The target was CynR, a helix-turn-helix transcriptional regulator from Silicimonas sp., and the sequence used may be just one domain of it.

Target: MNPLTMKHLRYFEALARLGHFGRAAEDCAITQPALSMQIRELEEIVGAPLVERAARQIRLTALGEDFAARARDPARGRRAG

The site comprised the target's N-terminal tail and a nearby helical surface, partly hydrophobic and partly charged. The binder was an antibody Fv, with heavy-chain residues marked H: and light-chain residues L:, numbered sequentially along each chain. Residues without a prefix belong to the target.

Starting design: VH: QVQLVQSGAEVKKPGASVKVSCKASGYTFTDYYMHWVRQAPGQGLEYMGWIYPEDGETNYAQKFQGRVTMTRDTSISTVYMEVRRLRSDDTAVYYCATKLRNTSVWGQGTLVTVSS VL: DIVMTQSPSSLSASVGDRVTITCRASQNIYGVLHWYQHEPGKAPKLLIYAASKLGGGVTSRFSGSGSGTDFTLTISTLQPEDFATYYCLQQYLNSGTFGGGTKVDIK

Predicted structure:
């Protein structure tokens, strides 16, 4: 089990912002299968889904929406109590 | 079969540095983060930081920023952890550890004693 | 900056008892919390990862629950081999903090 890292946040932020695995993977300069694996690893690390797999378009879970906001500004997480 | 073997105990004076090695075997060294944890006498576990052996990226707990350096040599599947400007309260057993999928593997520990 | 408050610091219980240990994080760490068992003279052992997932080779008497800031380790039926100190570890976002530990003494 890898630690939760800034790389996971970067990849998830790209997915949340672009709404497309293919576009997010291109933005991150990795393959789409690699991005998908990283998102699944992130969900394993946080212990819950962040992306709704059944939706035809990318939709975030409620937890995923919260996580996306955190990923855009990770410094705020250090300040929040 | 997975094993982490650390270098032996060390005795140092305040102000010196110590470098502990951790040799990995039985798994793909570059695929897993290596963590460092210490335990001072009579105290709990204290997290120090990690290194990712594939690219050498590191992250240190705030308490250790500026005093700790972690490096690796992928040719011999070994990580190193150095603590500089040692103080008496750095006396502890130092562990390397890795988390495989659903288990953890720890080195045997390295006692570092800092005394005048 | 993430502080982990673990309680109790120690407890005594009988074989067969249900034991509950808690950790509270100073900020939302989602489910990025692990539980370790540490016996004197042995390496720490992973019991629970990602708040609730059972570690490999770990007896199902151990379970974990919680998310966000409040987490619980439960030992359903305490056994003599469960005499140890237990630690939570958070590893959210390039961070790592152990709780202060809970020493479990078996009577």
């Amino acid at each position: 089990m890898n630690p939760l890292t800034m790389k996971h946040l970067r990849y998830f932020e790209a997915l949340a912002r672009l709404g497309h695995f293919g576009r997010a993977a291109e933005d991150c300069a990795i393959t789409q299968p690699a991005l998908s694996m990283q998102i699944r690893e992130l969900e394993e690390i946080v212990g819950a889904p962040l992306v709704e797999r059944a939706a035809r378009q990318i939709r975030l879970t409620a937890l995923g929406e919260d996580f996306a906001a955190r990923a855009r500004d990770p410094a705020r997480g250090r300040r929040a109590g | 079969q997975v094993q982490l073997v650390q270098s032996g105990a060390e005795v140092k004076k305040p102000g010196a540095s110590v470098k502990v090695s951790c040799k990995a075997s039985g798994y793909t060294f570059t695929d897993y983060y290596m963590h460092w944890v210490r335990q001072a006498p009579g105290q709990g576990l204290e997290y120090m930081g990690w290194i990712y052996p594939e690219d050498g990226e590191t992250n240190y707990a705030q308490k250790f920023q500026g005093r700790v350096t972690m490096t690796r040599d992928t040719s011999i599947s070994t990580v190193y952890m150095e603590v500089r400007r040692l103080r008496s309260d750095d006396t502890a057993v130092y562990y390397c550890a890795t988390k495989l999928r659903n288990t953890s593997v720890w080195g045997q520990g390295t006692l570092v004693t800092v005394s005048s | 900056d993430i502080v982990m408050t673990q309680s109790p610091s120690s407890l005594s219980a009988s074989v067969g008892d249900r034991v509950t240990i808690t950790c509270r994080a100073s900020q939302n760490i989602y489910g990025v919390l692990h539980w370790y068992q540490h016996e004197p003279g042995k390496a720490p052992k992973l019991l629970i990862y990602a708040a609730s997932k059972l570690g490999g080779g770990v007896t199902s008497r151990f379970s974990g629950s919680g998310s966000g800031t409040d987490f619980t380790l439960t030992i359903s039926t305490l056994q003599p081999e469960d005499f140890a100190t237990y630690y939570c570890l958070q590893q959210y976002l390039n961070s790592g903090t152990f709780g202060g530990g809970t020493k479990v003494d078996i009577k």

All structures and binding effects here were computed, not measured, and may be mistaken.

At the start, H:Tyr33, H:His35 and H:Trp50 gathered around Pro3, while CDR-L3 ran alongside Leu4 and CDR-L1 lay against Ile45, Val46, Leu63, Asp66 and Phe67. Each design was compared with the reference, the best so far, initially this starting antibody.

Changing L:glycine 31 to phenylalanine, in CDR-L1, ranked far lower. The glycine had formed a backbone hydrogen bond with Val46, whereas the variant had no reliable placement. A backbone so close to the target may have left little room for a ring.

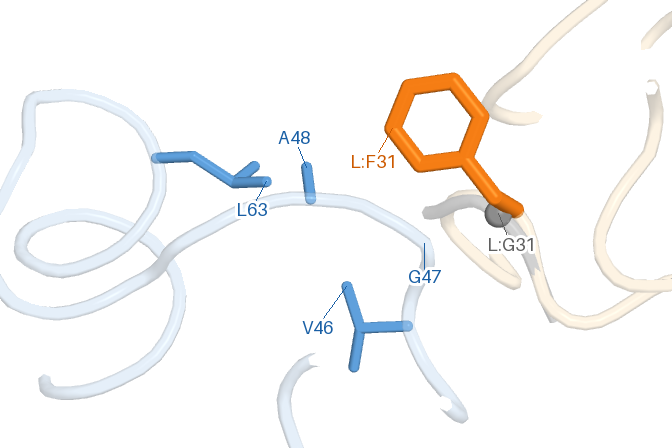
L:glycine 31 to phenylalanine near Val46, Gly47 and Leu63, with the old side chain gray, the new one orange and target residues blue. Dashes in these pictures mark polar contacts in a single prediction; a bond that most other predictions lack is treated as absent in the text.

L:glycine 31 to tyrosine was predicted to destabilize the complex greatly. Again the close approach to Val46 gave way to an uncertain binding mode. Adding a hydroxyl to the ring offered no rescue, consistent with a problem of size.

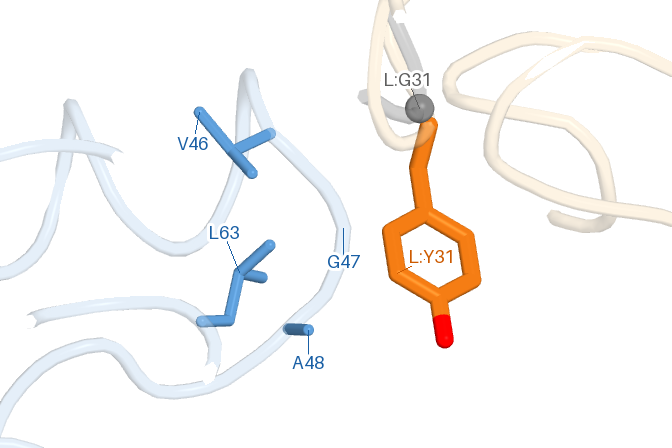
L:glycine 31 to tyrosine beside Val46, Gly47 and Leu63.

Next door, L:valine 32 to tyrosine ranked much lower. Valine had nestled against Leu4, Ile45 and Val46, and no dependable arrangement emerged with tyrosine. This hydrophobic patch probably suited a compact side chain better than a long, polar-tipped ring.

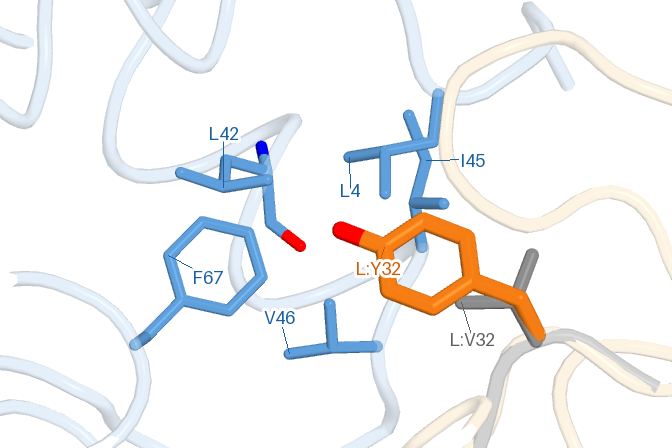
L:valine 32 to tyrosine, overlaid on the reference pose among Leu4, Ile45 and Val46.

In CDR-H3, H:leucine 100 to isoleucine ranked higher and became the reference. Neither residue touched the target consistently. Elsewhere, L:His34 gained packing with Met1, L:Gln91 with Asn2 and L:Leu93 with Leu4, while L:Asn94 lost its backbone hydrogen bond to Leu4. Branching nearer the backbone may have adjusted the loop, helping indirectly.

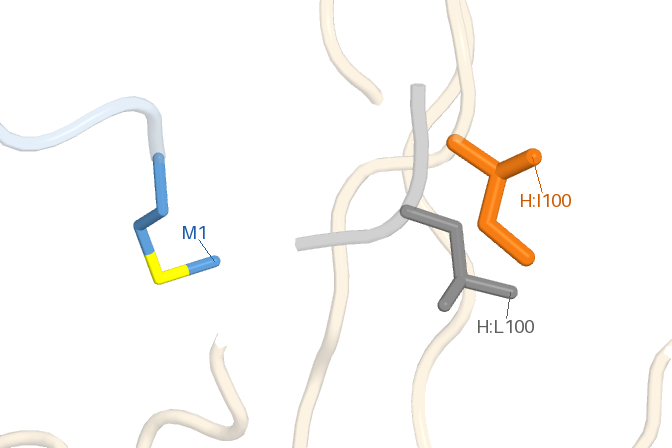
H:leucine 100 to isoleucine, shown with Met1.

A large destabilization was predicted for L:leucine 93 to tyrosine, in CDR-L3. Leucine had hydrogen-bonded to Leu4 through its backbone and packed against Leu4, Thr5, Met6 and Leu9. The variant could not be positioned with confidence, suggesting that a flat ring fitted this largely aliphatic surface poorly.

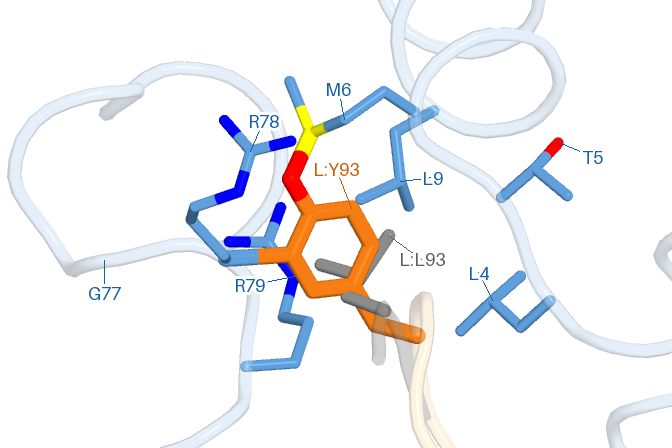
L:leucine 93 to tyrosine with Leu4, Thr5, Met6 and Leu9.

A design combining H:tryptophan 50 to phenylalanine, L:glycine 31 to arginine and L:leucine 89 to tyrosine ranked far lower. H:Trp50 had covered Pro3 and Thr5, L:Gly31 had by now only grazed Ile45 and Val46, and L:Leu89 had contacted Met1. No trustworthy pose remained. Crowding at L:31 was plausible, but no single change could be blamed.

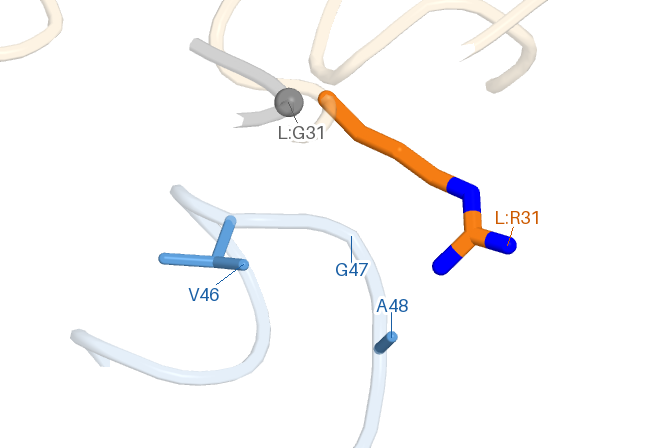
L:glycine 31 to arginine near Val46, Gly47 and Ala48.

H:alanine 97 to tyrosine, at the base of CDR-H3, was predicted to destabilize the complex. Alanine had packed against Met1, but tyrosine made no lasting target contact and the pose moved. Met1 left H:His35 and H:Tyr47 and met L:Tyr49, while H:Lys99 lost Asn2. The ring may have taken space that the methionine needed.

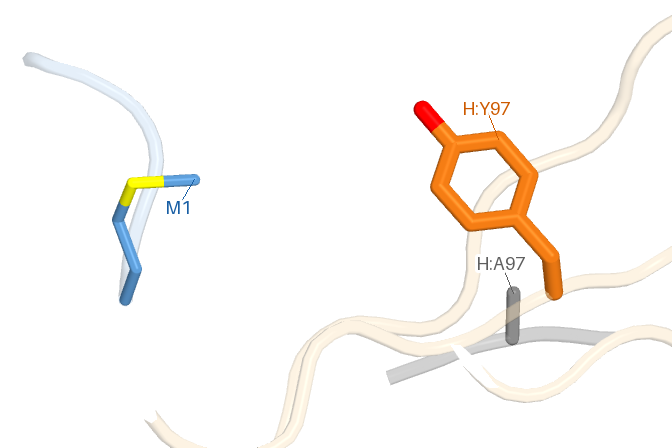
H:tyrosine's position after the change of H:alanine 97 to tyrosine, shown with Met1.

With H:tyrosine 33 to tryptophan, in CDR-H1, the ranking was essentially unchanged, and the reference stayed. The larger ring kept Pro3 and Thr5 and reached His8 and Glu41, while L:Asn28 and L:Tyr30 picked up Arg70. A wider footprint did not by itself improve the prediction.

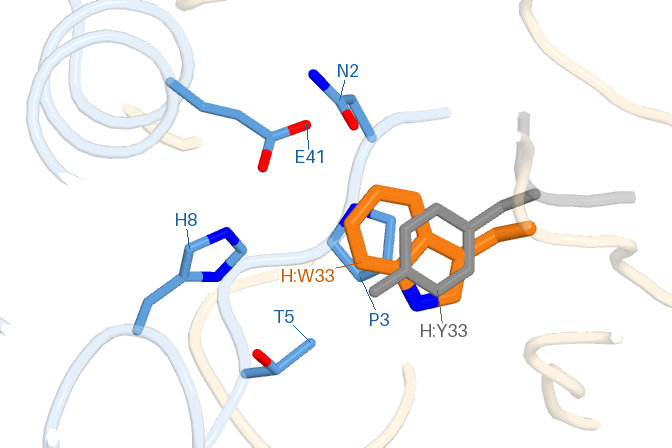
H:tyrosine 33 to tryptophan beside Pro3, Thr5, His8 and Glu41.

H:lysine 99 to glutamine, in CDR-H3, was predicted to stabilize the complex and was carried forward. Lysine had rested against Met1 and Asn2. Glutamine gave up Asn2 but kept Met1 and hydrogen-bonded to its backbone. A neutral amide probably suited this enclosed spot better, satisfying a backbone group without burying a charge.

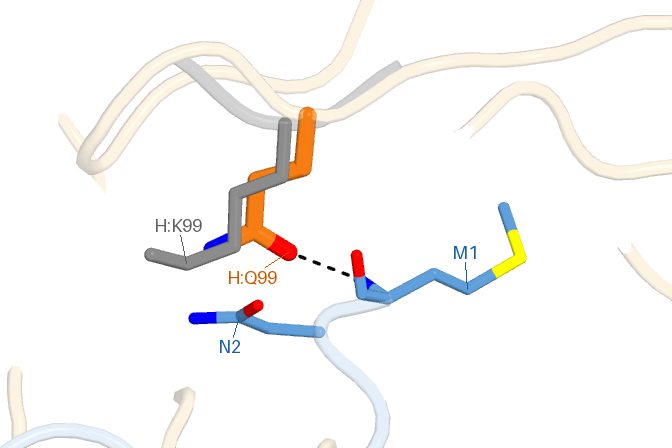
H:lysine 99 to glutamine next to Met1 and Asn2.

Together, H:tyrosine 33 to tryptophan, L:histidine 34 to phenylalanine and L:tyrosine 49 to glutamate ranked higher, and all three entered the reference. Tryptophan again extended to His8 and Glu41. In CDR-L1, phenylalanine packed against Met1 and Asn2, which histidine had by then only brushed. At framework position L:49, tyrosine's hydrogen bond to Glu44 gave way to faint contact with Asn2, and L:Lys53 also left Glu44. Tighter hydrophobic packing around Met1 may have outweighed those losses, though the credit belonged to the combination.

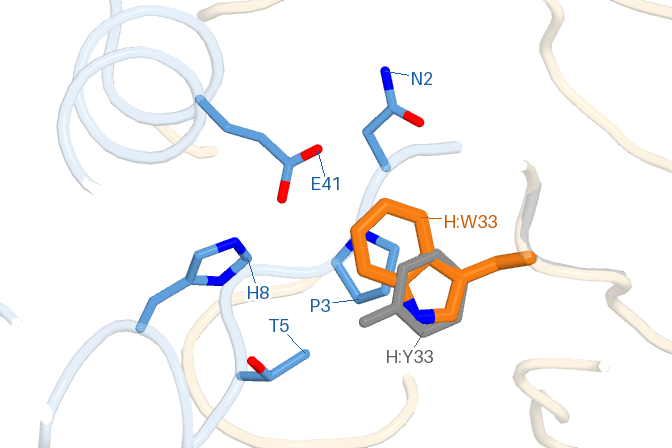
H:tyrosine 33 to tryptophan with Asn2, Pro3, Thr5, His8 and Glu41.

L:tyrosine 92 to leucine, in CDR-L3, ranked far below this reference. Tyrosine had bridged Leu4 and Phe67, linking the tail to a helix, and the variant found no convincing pose. Hydrophobicity alone was apparently no substitute for the ring's reach and shape.

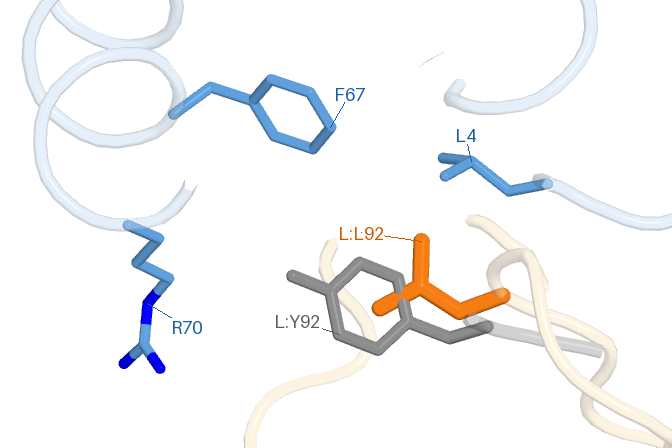
L:tyrosine 92 to leucine, overlaid on the reference pose near Leu4, Phe67 and Arg70.

The combination of L:phenylalanine 34 to tyrosine, L:alanine 50 to aspartate and L:leucine 93 to glutamine was predicted to destabilize the complex severely. The original residues had respectively packed against Met1 and Asn2, skimmed Glu44 through Gly47, and covered Leu4, Thr5, Met6 and Leu9. The variant's placement was unreliable. Each change brought polarity to a largely nonpolar contact, and aspartate might have repelled Glu44, but their effects could not be separated.

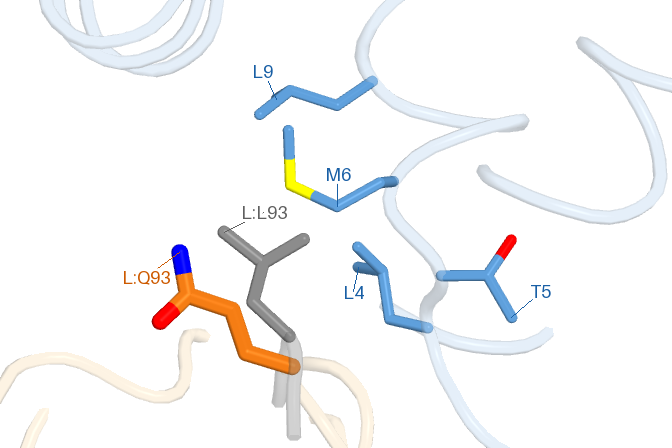
L:leucine 93 to glutamine, overlaid on the reference pose with Leu4, Thr5, Met6 and Leu9.

L:tyrosine 92 to alanine ranked lower. Alanine lost Phe67 and scarcely reached Leu4. Contacts along the tail rearranged: H:Trp33 traded Thr5 for Asn2, H:His35 lost Pro3, and Met1 left H:Tyr47 while gaining H:Ala97 and a hydrogen bond from its backbone to L:Gln91. Both replacements pointed to the ring's value, though the contacts did not explain why alanine cost less than leucine.

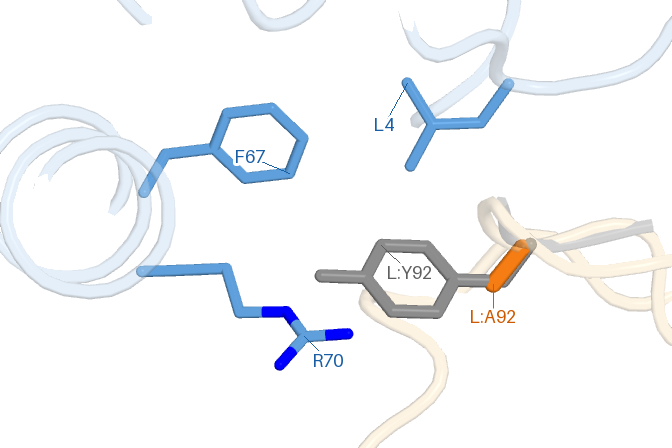
L:tyrosine 92 to alanine beside Leu4, Phe67 and Arg70.

Making H:tryptophan 50 to tyrosine, L:glycine 31 to tyrosine and L:leucine 93 to tyrosine together ranked much lower. No credible pose replaced the old contacts with Pro3 and Thr5, the edge of Ile45 and Val46, and the Leu4 to Leu9 surface. Both light-chain changes had already fared badly alone, so this said little about H:50.

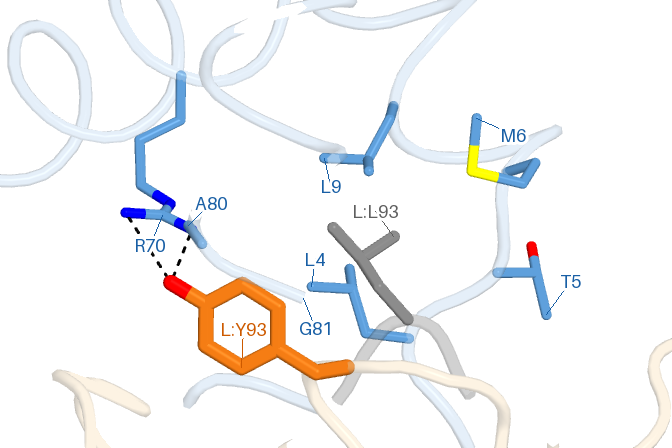
L:leucine 93 to tyrosine near Leu4, Thr5, Met6 and Leu9.

For H:histidine 35 to isoleucine, in CDR-H1, the predicted destabilization was large. Histidine had hydrogen-bonded to the Met1 backbone and packed against Met1 and Pro3, whereas isoleucine kept only the Met1 packing. H:Tyr47 and L:Leu89 also lost Met1, and L:Tyr30 lost its packing with Arg70. Seating the methionine seemed to require a polar partner for its backbone as well as hydrophobic walls.

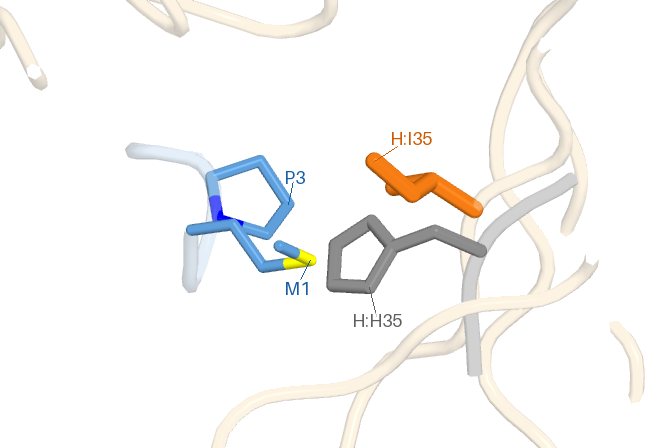
H:histidine 35 to isoleucine with Met1 and Pro3.

L:leucine 93 to histidine ranked far lower. Histidine made only glancing contact with Leu4, losing the backbone hydrogen bond and the packing with Thr5, Met6 and Leu9, and L:Tyr30 no longer packed against Asp66. As with tyrosine, a flat, more polar side chain seemed a poor match here.

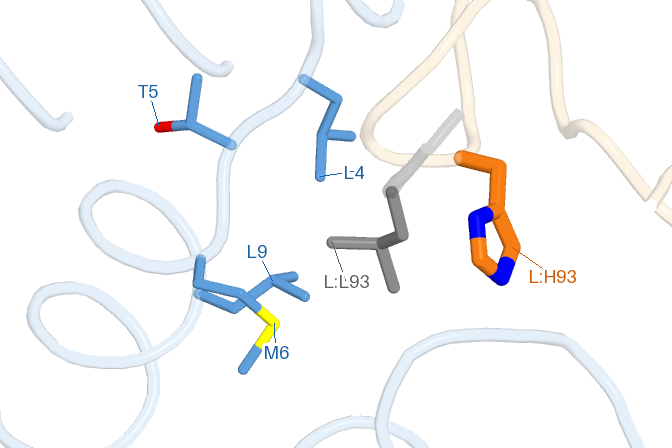
L:leucine 93 to histidine beside Leu4, Thr5, Met6 and Leu9.

Changing L:asparagine 28 to leucine, in CDR-L1, left the ranking about level and was not kept. Asparagine had lightly touched Asp66 and Arg70. Leucine packed against Arg70, but L:Tyr30 lost its packing with Asp66, so gain and loss may have cancelled at this edge of the interface.

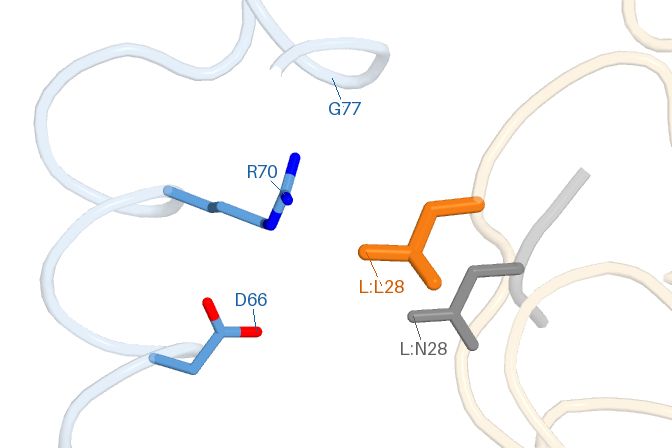
L:asparagine 28 to leucine near Asp66 and Arg70.

L:phenylalanine 34 to methionine was predicted to destabilize the complex. Phenylalanine had packed against Met1 and Asn2, while the replacement only grazed Asn2, and L:Tyr30 again lost its packing with Asp66. A rigid ring probably walled in the tail better than a flexible chain.

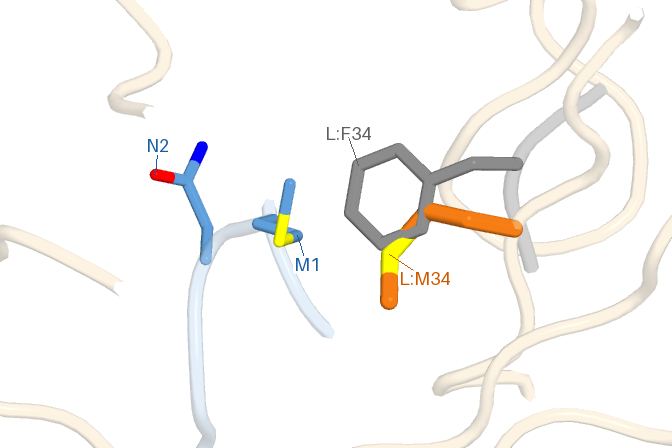
L:phenylalanine 34 to methionine next to Met1 and Asn2.

The best design overall carried H:Trp33, H:Gln99, H:Ile100, L:Phe34 and L:Glu49. It ranked far above the start, with moderate confidence in its predicted interface.

Final design: VH: QVQLVQSGAEVKKPGASVKVSCKASGYTFTDYWMHWVRQAPGQGLEYMGWIYPEDGETNYAQKFQGRVTMTRDTSISTVYMEVRRLRSDDTAVYYCATQIRNTSVWGQGTLVTVSS VL: DIVMTQSPSSLSASVGDRVTITCRASQNIYGVLFWYQHEPGKAPKLLIEAASKLGGGVTSRFSGSGSGTDFTLTISTLQPEDFATYYCLQQYLNSGTFGGGTKVDIK

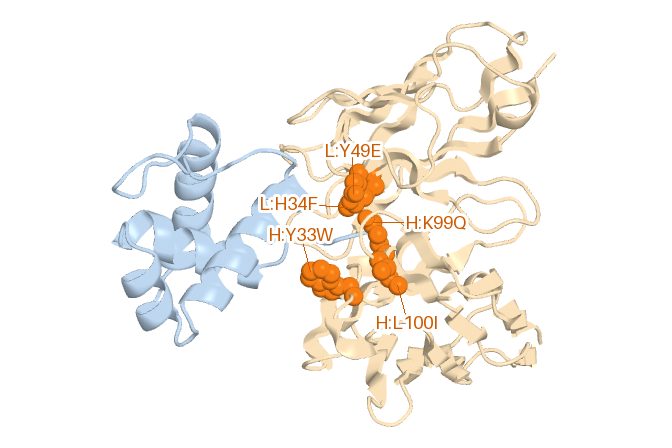
The whole final complex, with the target pale blue, the binder pale orange and side chains that differ from the start as orange spheres.

Above all, the predictions favored enclosing the target's N-terminus between the two chains. Met1 sat among H:Tyr47, H:Trp106, L:Leu89 and L:Phe34, with a ring preferred to methionine at L:34. Its backbone was met by the polar groups of H:His35, H:Gln99 and L:Tyr36. Aromatics at H:33 and H:50 covered Pro3 and Thr5, and L:Gln91 hydrogen-bonded along the tail.

Further along, the predictions favored leucine at L:93 against Leu4, Met6 and Leu9, a compact valine at L:32 against Ile45 and Val46, and tyrosine at L:92 bridging Leu4 and Phe67. L:Tyr30, never varied, packed against Leu63 and Phe67 and hydrogen-bonded to Asp66 and Arg70. The predictions argued against bulky rings at L:31, L:32 and H:97, polar rings at L:93, and removing either the ring at L:92 or the hydrogen-bonding side chain at H:35. Extra contacts at the rim brought little on their own.